The target is a relaxase/mobilization nuclease domain-containing protein from Bacteroides, possibly a single domain of it.

Target sequence: MVAKISIGSSLYGALSYNGMKMNRDEGRVLGANKIILPADGHIDIARMVENFNLFMPKMGRTKKPVLHIFLNPHPDDKLTEQQYEILAREYLDKLGFGEQPFIIYKHMDIDRHHIHIVTVNVNEQGKRLNQDFL

Starting minibinder: SDAEYEAVAKFLGFESYEDLMEILELALEAETEEKAKDDVRLFFRFVLQNKGLSESTLNRLDEAFAKMPVEPEEMLEQAFEFLYRLMKENQ

The predicted pose of the binder on its target:
Amino acid sequence: MVAKISIGSSLYGALSYNGMKMNRDEGRVLGANKIILPADGHIDIARMVENFNLFMPKMGRTKKPVLHIFLNPHPDDKLTEQQYEILAREYLDKLGFGEQPFIIYKHMDIDRHHIHIVTVNVNEQGKRLNQDFL
Amino acid sequence: SDAEYEAVAKFLGFESYEDLMEILELALEAETEEKAKDDVRLFFRFVLQNKGLSESTLNRLDEAFAKMPVEPEEMLEQAFEFLYRLMKENQ
Repeated sequence: MVAKISIGSSLYGALSYNGMKMNRDEGRVLGANKIILPADGHIDIARMVENFNLFMPKMGRTKKPVLHIFLNPHPDDKLTEQQYEILAREYLDKLGFGEQPFIIYKHMDIDRHHIHIVTVNVNEQGKRLNQDFL
Repeated sequence: SDAEYEAVAKFLGFESYEDLMEILELALEAETEEKAKDDVRLFFRFVLQNKGLSESTLNRLDEAFAKMPVEPEEMLEQAFEFLYRLMKENQ
């Protein structure tokens, strides 16, 4: 498995990109933590952003708090969706993000399916990873 | 201009042009320039739809993209020109 982490500032952007993929039937949600997903599959990016913000500090922001994680299983691994979700949750736990708000997406726009995860690197108490200010 | 790019990004709901480009670069990693152009179009279409713009406006986006080249730099330049005009219409 190959992993890549992209750090950014826009939760709205990361969620919109994955939402666009789902509208094309090129993606679907496998699971989430602390994020409420509508039962009818309707995508409301603004509400998802608000939901993430409930688990972020109210004052002072980490510069680039958004993580977009890409997990590419080995091509020979024929994984079920449940196995993809387990793989993603184990990766998040090892990274130290098991208690963070996150959404796990499966992308299917190529024959080799892969995982995208959107999460944040700051918690409710305002602990900021790698972002110290004067 | 840099000011126009920043204004478009903010109109779309991004805090900066850099934030918008972080996401557009994901779409530009598509297997072909033709798919990248289509992914960029659909990304903007999705964003504008979530801002509540009309279906006729979304169709105008599709028509504008149909005339754009597939080369990424030229395609994005024309896309931002279209979005800047759209922003001015919706102020």

All structures here are predicted, and every change in binding is a model's assessment of those structures, not a measurement.

What does R41H, in the binder's third helix, do to the starting design? Predicted affinity stays about the same. Neither arginine nor histidine makes a consistent contact with the target. Nearby, binder K35 and D38 lose their salt bridges to target E26 and R24, while K35 escapes the like charge of R24. The starting design remains the running best.

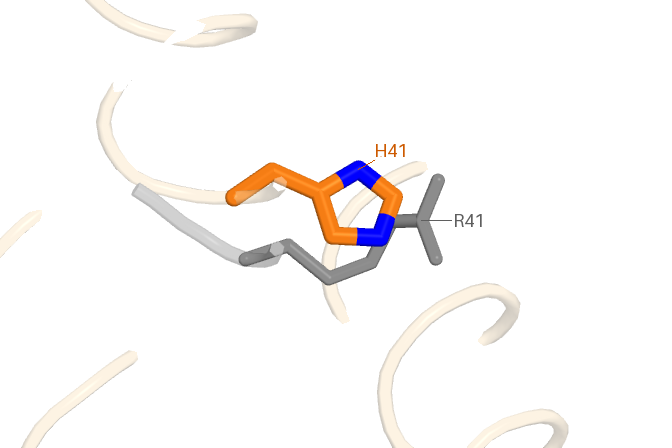
R41H is shown with no target residue near enough to draw; in the close-ups, the old side chain is gray, the new one orange and target residues blue. Dashes in these pictures mark polar contacts in a single prediction; the description keeps to bonds found in a majority of the models.

How does L12Y fare in the first helix? Predicted affinity is lower, and the mutation is dropped. The binder's leucine takes part in a backbone hydrogen bond with target Y12, whereas the new tyrosine only grazes that residue. The larger side chain gains no useful contact in exchange.

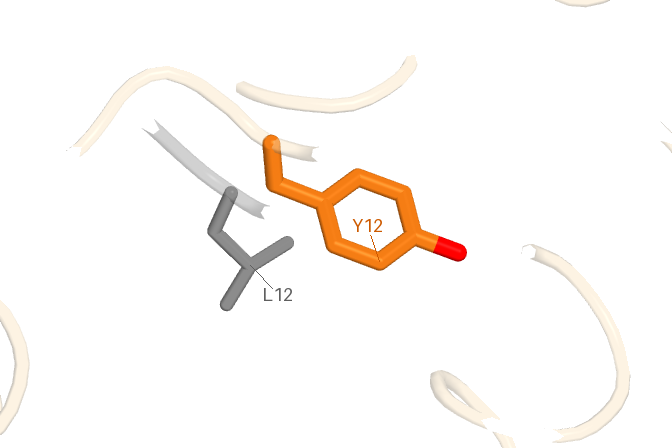
L12Y is shown, with no target residue within drawing range.

What about F14H, in the loop after that helix? It is computed to be strongly unfavorable and is discarded. Binder F14 lies against target Y12 and G13, and with histidine there the model cannot place the binder with confidence. Glycine has no side chain and leaves a flat patch, which probably suits a nonpolar ring better than a smaller, polar one.

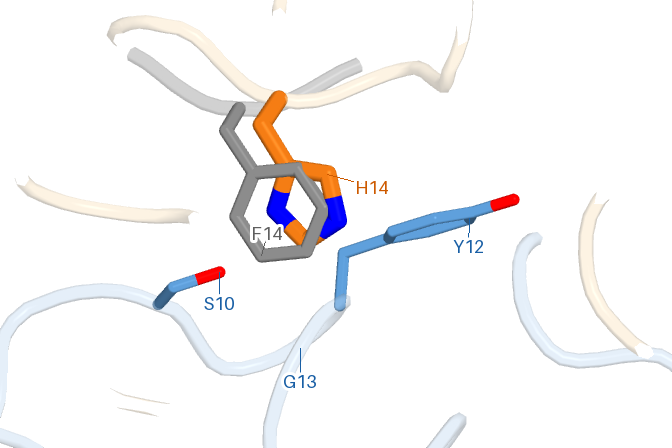
F14H is shown with target S10, Y12 and G13.

Does D38E, which lengthens an acidic side chain in the third helix, make a difference? Predicted affinity hardly moves. The aspartate forms a salt bridge with target R24, while the glutamate finds no regular partner. Binder K35 is also no longer close to R24, so an attraction and a repulsion disappear together. D38 stays.

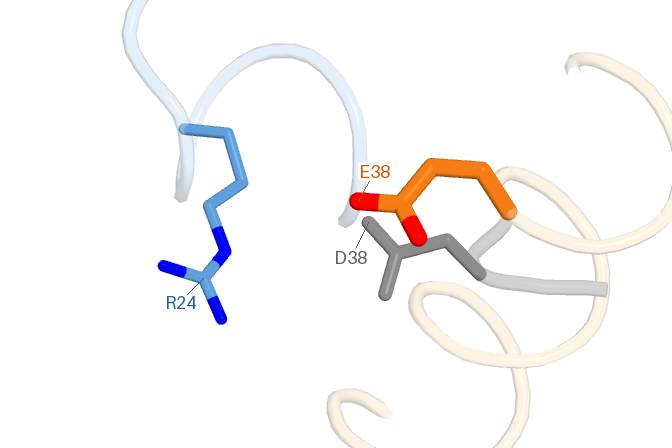
D38E is shown with target R24.

What happens with D19Y, in the second helix? Predicted affinity comes out lower. Binder D19 hydrogen-bonds to target S9 and rests against S10. Tyrosine touches both serines but loses the bond, suggesting that this polar target loop is better served by a short hydrogen-bond acceptor than by a broad ring. The aspartate is retained.

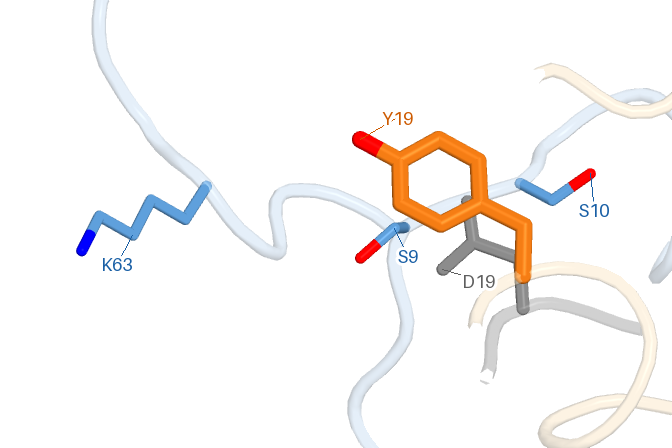
D19Y is shown with target S9, S10 and K63.

How does the binder respond to L12H? The mutation is computed to be roughly neutral, and L12 stays. Like tyrosine, histidine gives up the backbone hydrogen bond and only brushes target Y12. Losing that bond therefore cannot by itself explain the tyrosine result. Tyrosine's bulk may matter, but the contacts do not settle it.

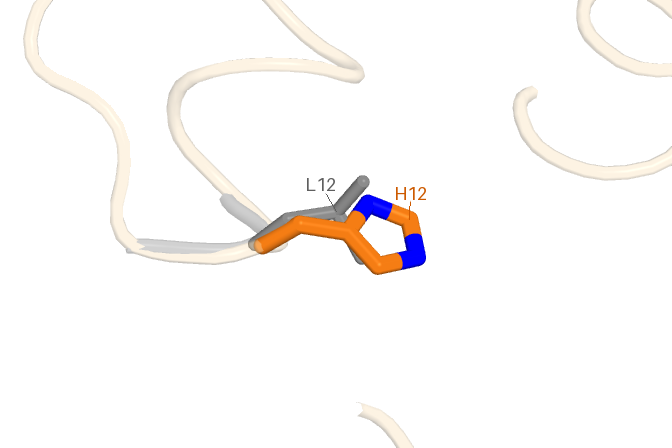
L12H is shown, with no target residue close enough to appear.

What comes of F46H, in the third helix? It is computed to be unfavorable and is set aside. Binder F46 nestles among target S16, G19, M20, N23 and I45. Histidine occupies much the same site, reaches target I43 and even hydrogen-bonds to N23. Burying a polar ring beside methionine and isoleucine plausibly costs more than that bond repays.

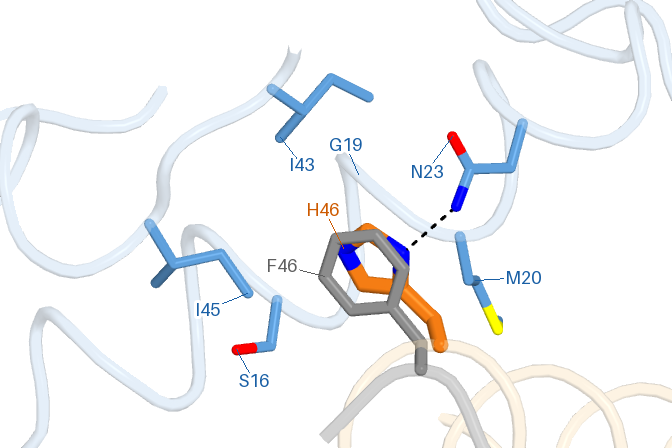
F46H is shown with target S16, G19, M20, N23, I43 and I45.

What does I23P do in the second helix? Predicted affinity is much higher, and this variant becomes the running best. The isoleucine contacts target G13 and Y17, while proline keeps only G13. Next door, however, binder E22 gains a hydrogen bond to the backbone of target S10. Proline restricts the backbone and can bend a helix, so it may help seat E22 against the target's serine loop.

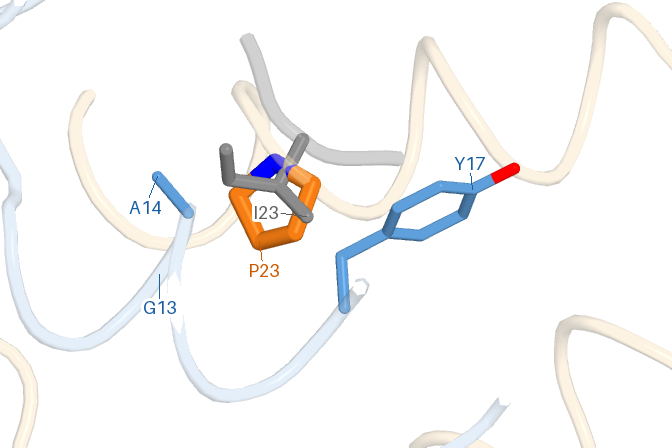
I23P is shown with target G13, A14 and Y17.

With that proline in place, what is the effect of L42F in the third helix? The mutation is computed to be favorable and joins the running best. Leucine and phenylalanine both lie against target M20 and R24, but a flat ring probably covers the methionine and the arginine's long side chain more fully. A salt bridge between binder E29 and target K4, seen in the starting design, also reappears.

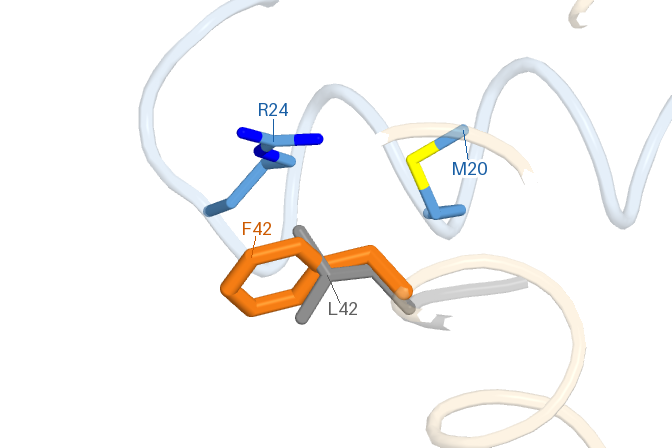
L42F is shown with target M20 and R24.

How does D38E behave on the I23P/L42F background? Predicted affinity is essentially unchanged, so the aspartate remains. This time both acids form the salt bridge with target R24. Glutamate has now matched aspartate with and without that bridge, which suggests that the pairing contributes little.

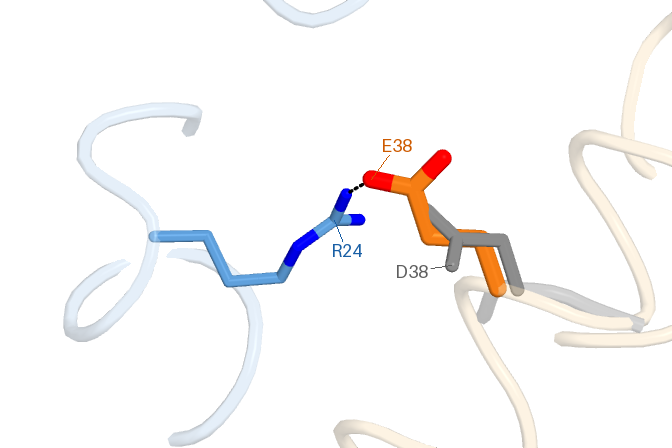
D38E is shown beside target R24.

What if P23I restores the original residue in the second helix? Predicted affinity is lower, and proline is kept. Isoleucine regains target Y17, and binder L12 recovers its backbone hydrogen bond with target Y12, but binder E22 loses its bond to the S10 backbone. The placement of E22 seems to count for more than the recovered contacts.

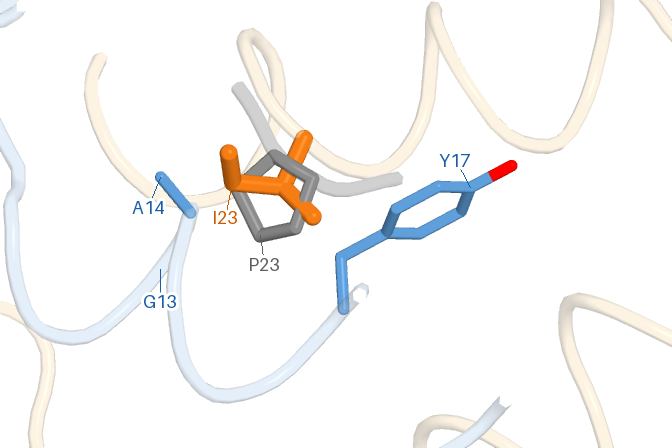
P23I is shown with target G13, A14 and Y17.

How does N50Q, farther along the third helix, turn out? Predicted affinity is higher, making I23P/L42F/N50Q the running best. Asparagine scarcely reaches target I43. Glutamine, one methylene longer, hydrogen-bonds to the backbone of target I43 and I45 and leans against I45. The extra reach likely explains the gain, which comes even though binder E29 loses its salt bridge with target K4.

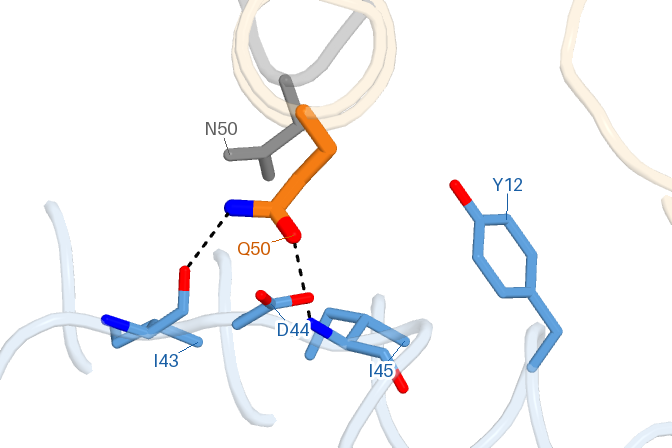
N50Q is shown with target Y12, I43, D44 and I45.

What follows from F46V, a smaller side chain in the same helix? It is computed to be unfavorable and is not adopted. Binder F46 spans target S16, G19, M20, N23, I43 and I45, of which valine reaches only M20. Binder D39 picks up contact with M20, but binder F43 loses it, and Q50 loses its bond to target I43. Taken with the histidine variant, this suggests a site that needs both size and nonpolar character.

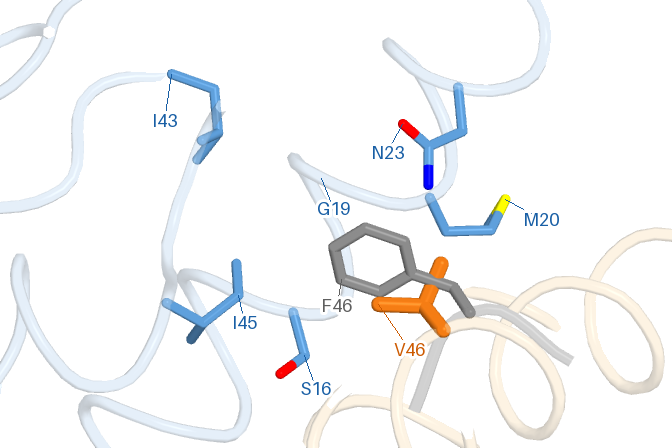
F46V is shown with target S16, G19, M20, N23, I43 and I45.

And F43A, one helical turn away? Predicted affinity is far lower, so the phenylalanine stays. Binder F43 covers target S16, Y17 and M20, while alanine touches only M20. The effect spreads: binder F14 slips off target G13, and binder D19 switches its hydrogen bond from S9 to S10. The ring appears both to bury the face of the target helix and to keep other parts of the binder in register.

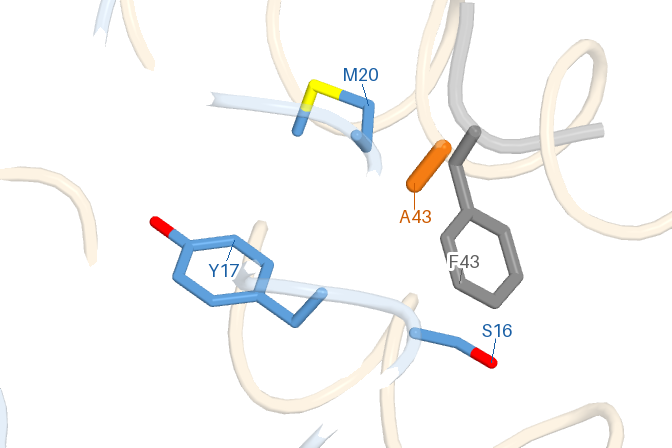
F43A is shown with target S16, Y17 and M20.

What does K35H change in the third helix? Predicted affinity is about level, and K35 remains. The lysine forms salt bridges with target E26 and D109 but also sits near the positive K21 and R24. Histidine merely skims K21 and D109. Elsewhere, binder Q49 gains a hydrogen bond to target N23, and binder D38 loses its bridge to R24. On this patch of mixed charge, gains and losses may roughly cancel.

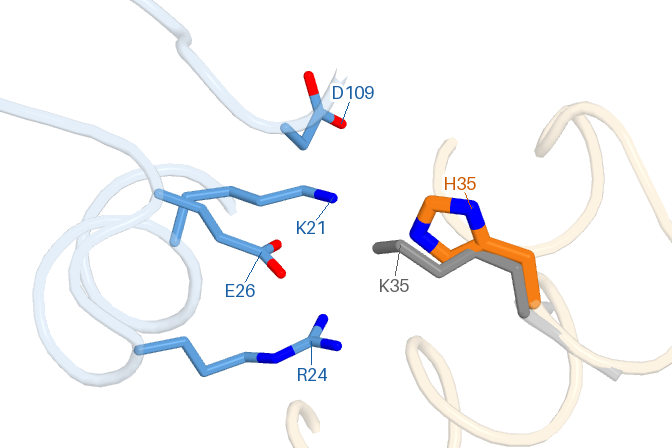
K35H is shown with target K21, R24, E26 and D109.

Does it matter if E31R reverses a charge in the loop before the third helix? The mutation is computed to be about neutral and is left out. Binder E31 rests against target I110, which arginine touches only lightly. Neither forms a salt bridge with the target, so charge here seems to have little to act on.

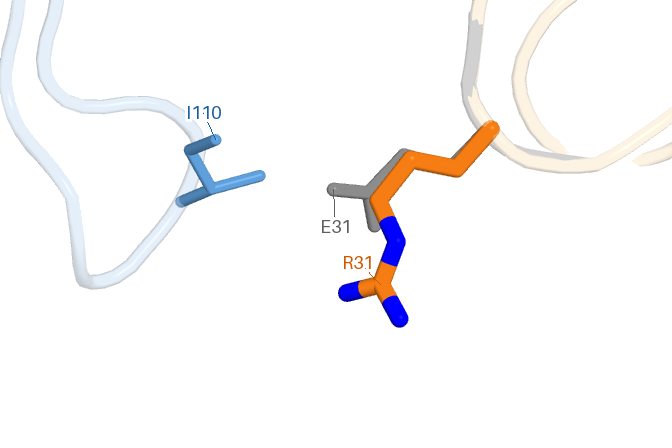
E31R is shown with target I110.

How does P23I fare now that the binder carries Q50? Predicted affinity is again lower, and proline stays. As before, isoleucine reaches target Y17 and the backbone bond between binder L12 and target Y12 returns. Binder E22 now loses hydrogen bonds to both target S9 and the S10 backbone, reinforcing the idea that proline acts through its neighbor.

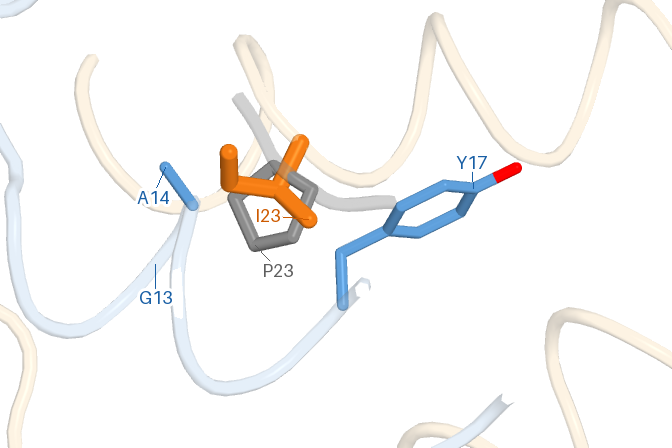
P23I is shown among target G13, A14 and Y17.

What about P23H at the same position? It is computed to be unfavorable and is not carried forward. Histidine contacts target G13 and A14 and hydrogen-bonds to the A14 backbone, and binder L12 regains its bond to target Y12. Yet binder E22 loses its contact with target G8 and its hydrogen bonds to S9. Both replacements for proline touch more of the target themselves, and both appear to pay for it by unsettling E22.

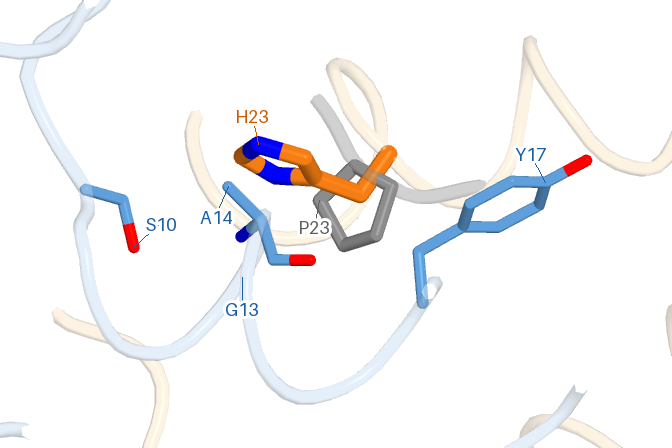
P23H is shown with target S10, G13, A14 and Y17.

What results when D39L makes a charged position in the third helix nonpolar? Predicted affinity shows no real change, and D39 is retained. The aspartate bridges to target K21 and R24 but lies near the negative E26 and D109. Leucine trades all this for contact with target M20 and R24, amid small shifts that include binder K35 losing its bridge to E26. Nonpolar contact seems to serve about as well as the mixed charge interactions it replaces.

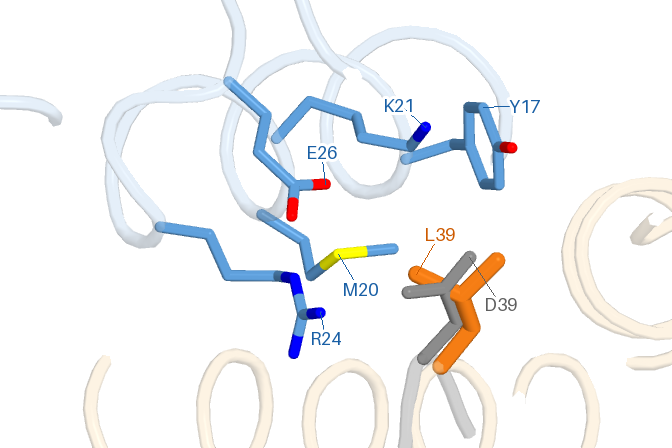
D39L is shown with target Y17, M20, K21, R24 and E26.

The best design overall is I23P/L42F/N50Q, with a confidently modelled interface and much higher predicted affinity than the start.

Final sequence: SDAEYEAVAKFLGFESYEDLMEPLELALEAETEEKAKDDVRFFFRFVLQQKGLSESTLNRLDEAFAKMPVEPEEMLEQAFEFLYRLMKENQ

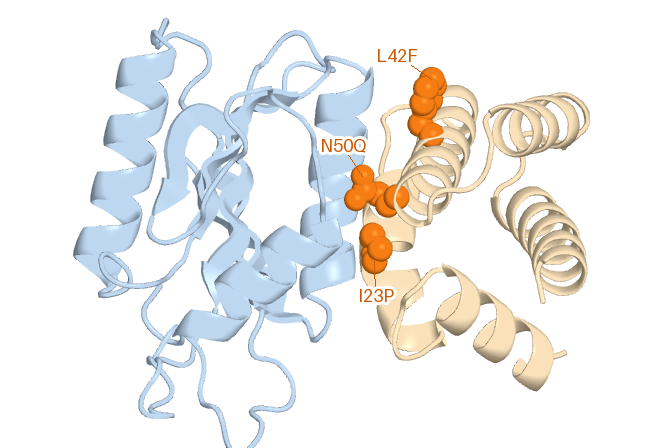
The final complex is shown with the target in pale blue, the binder in pale orange and the side chains that differ from the start as orange spheres.

Against this target, the predictions favor large nonpolar rings along the helix running from target Y12 to R24. Binder F14 covers Y12 and G13, binder F43 covers S16, Y17 and M20, and F46 fills the site between that helix and target I43 and I45. Phenylalanine is also preferred to leucine at binder position 42, over M20 and R24.

At the loops on either side, the predictions favor well-placed polar groups. Binder D19 and E22 hydrogen-bond to the target's S9 and S10 segment, apparently helped by proline at binder position 23, and glutamine at position 50 is long enough to reach the backbone of target I43 and I45.

The changes to avoid are histidine at binder positions 14 and 46, small side chains at 43 and 46, tyrosine at 12 or 19, and isoleucine or histidine in place of P23. The mutations tried at the charged binder positions 31, 35, 38, 39 and 41 leave predicted affinity about where it was, so the model appears to reward nonpolar fit and hydrogen-bond placement more than the salt bridges at this edge of the interface.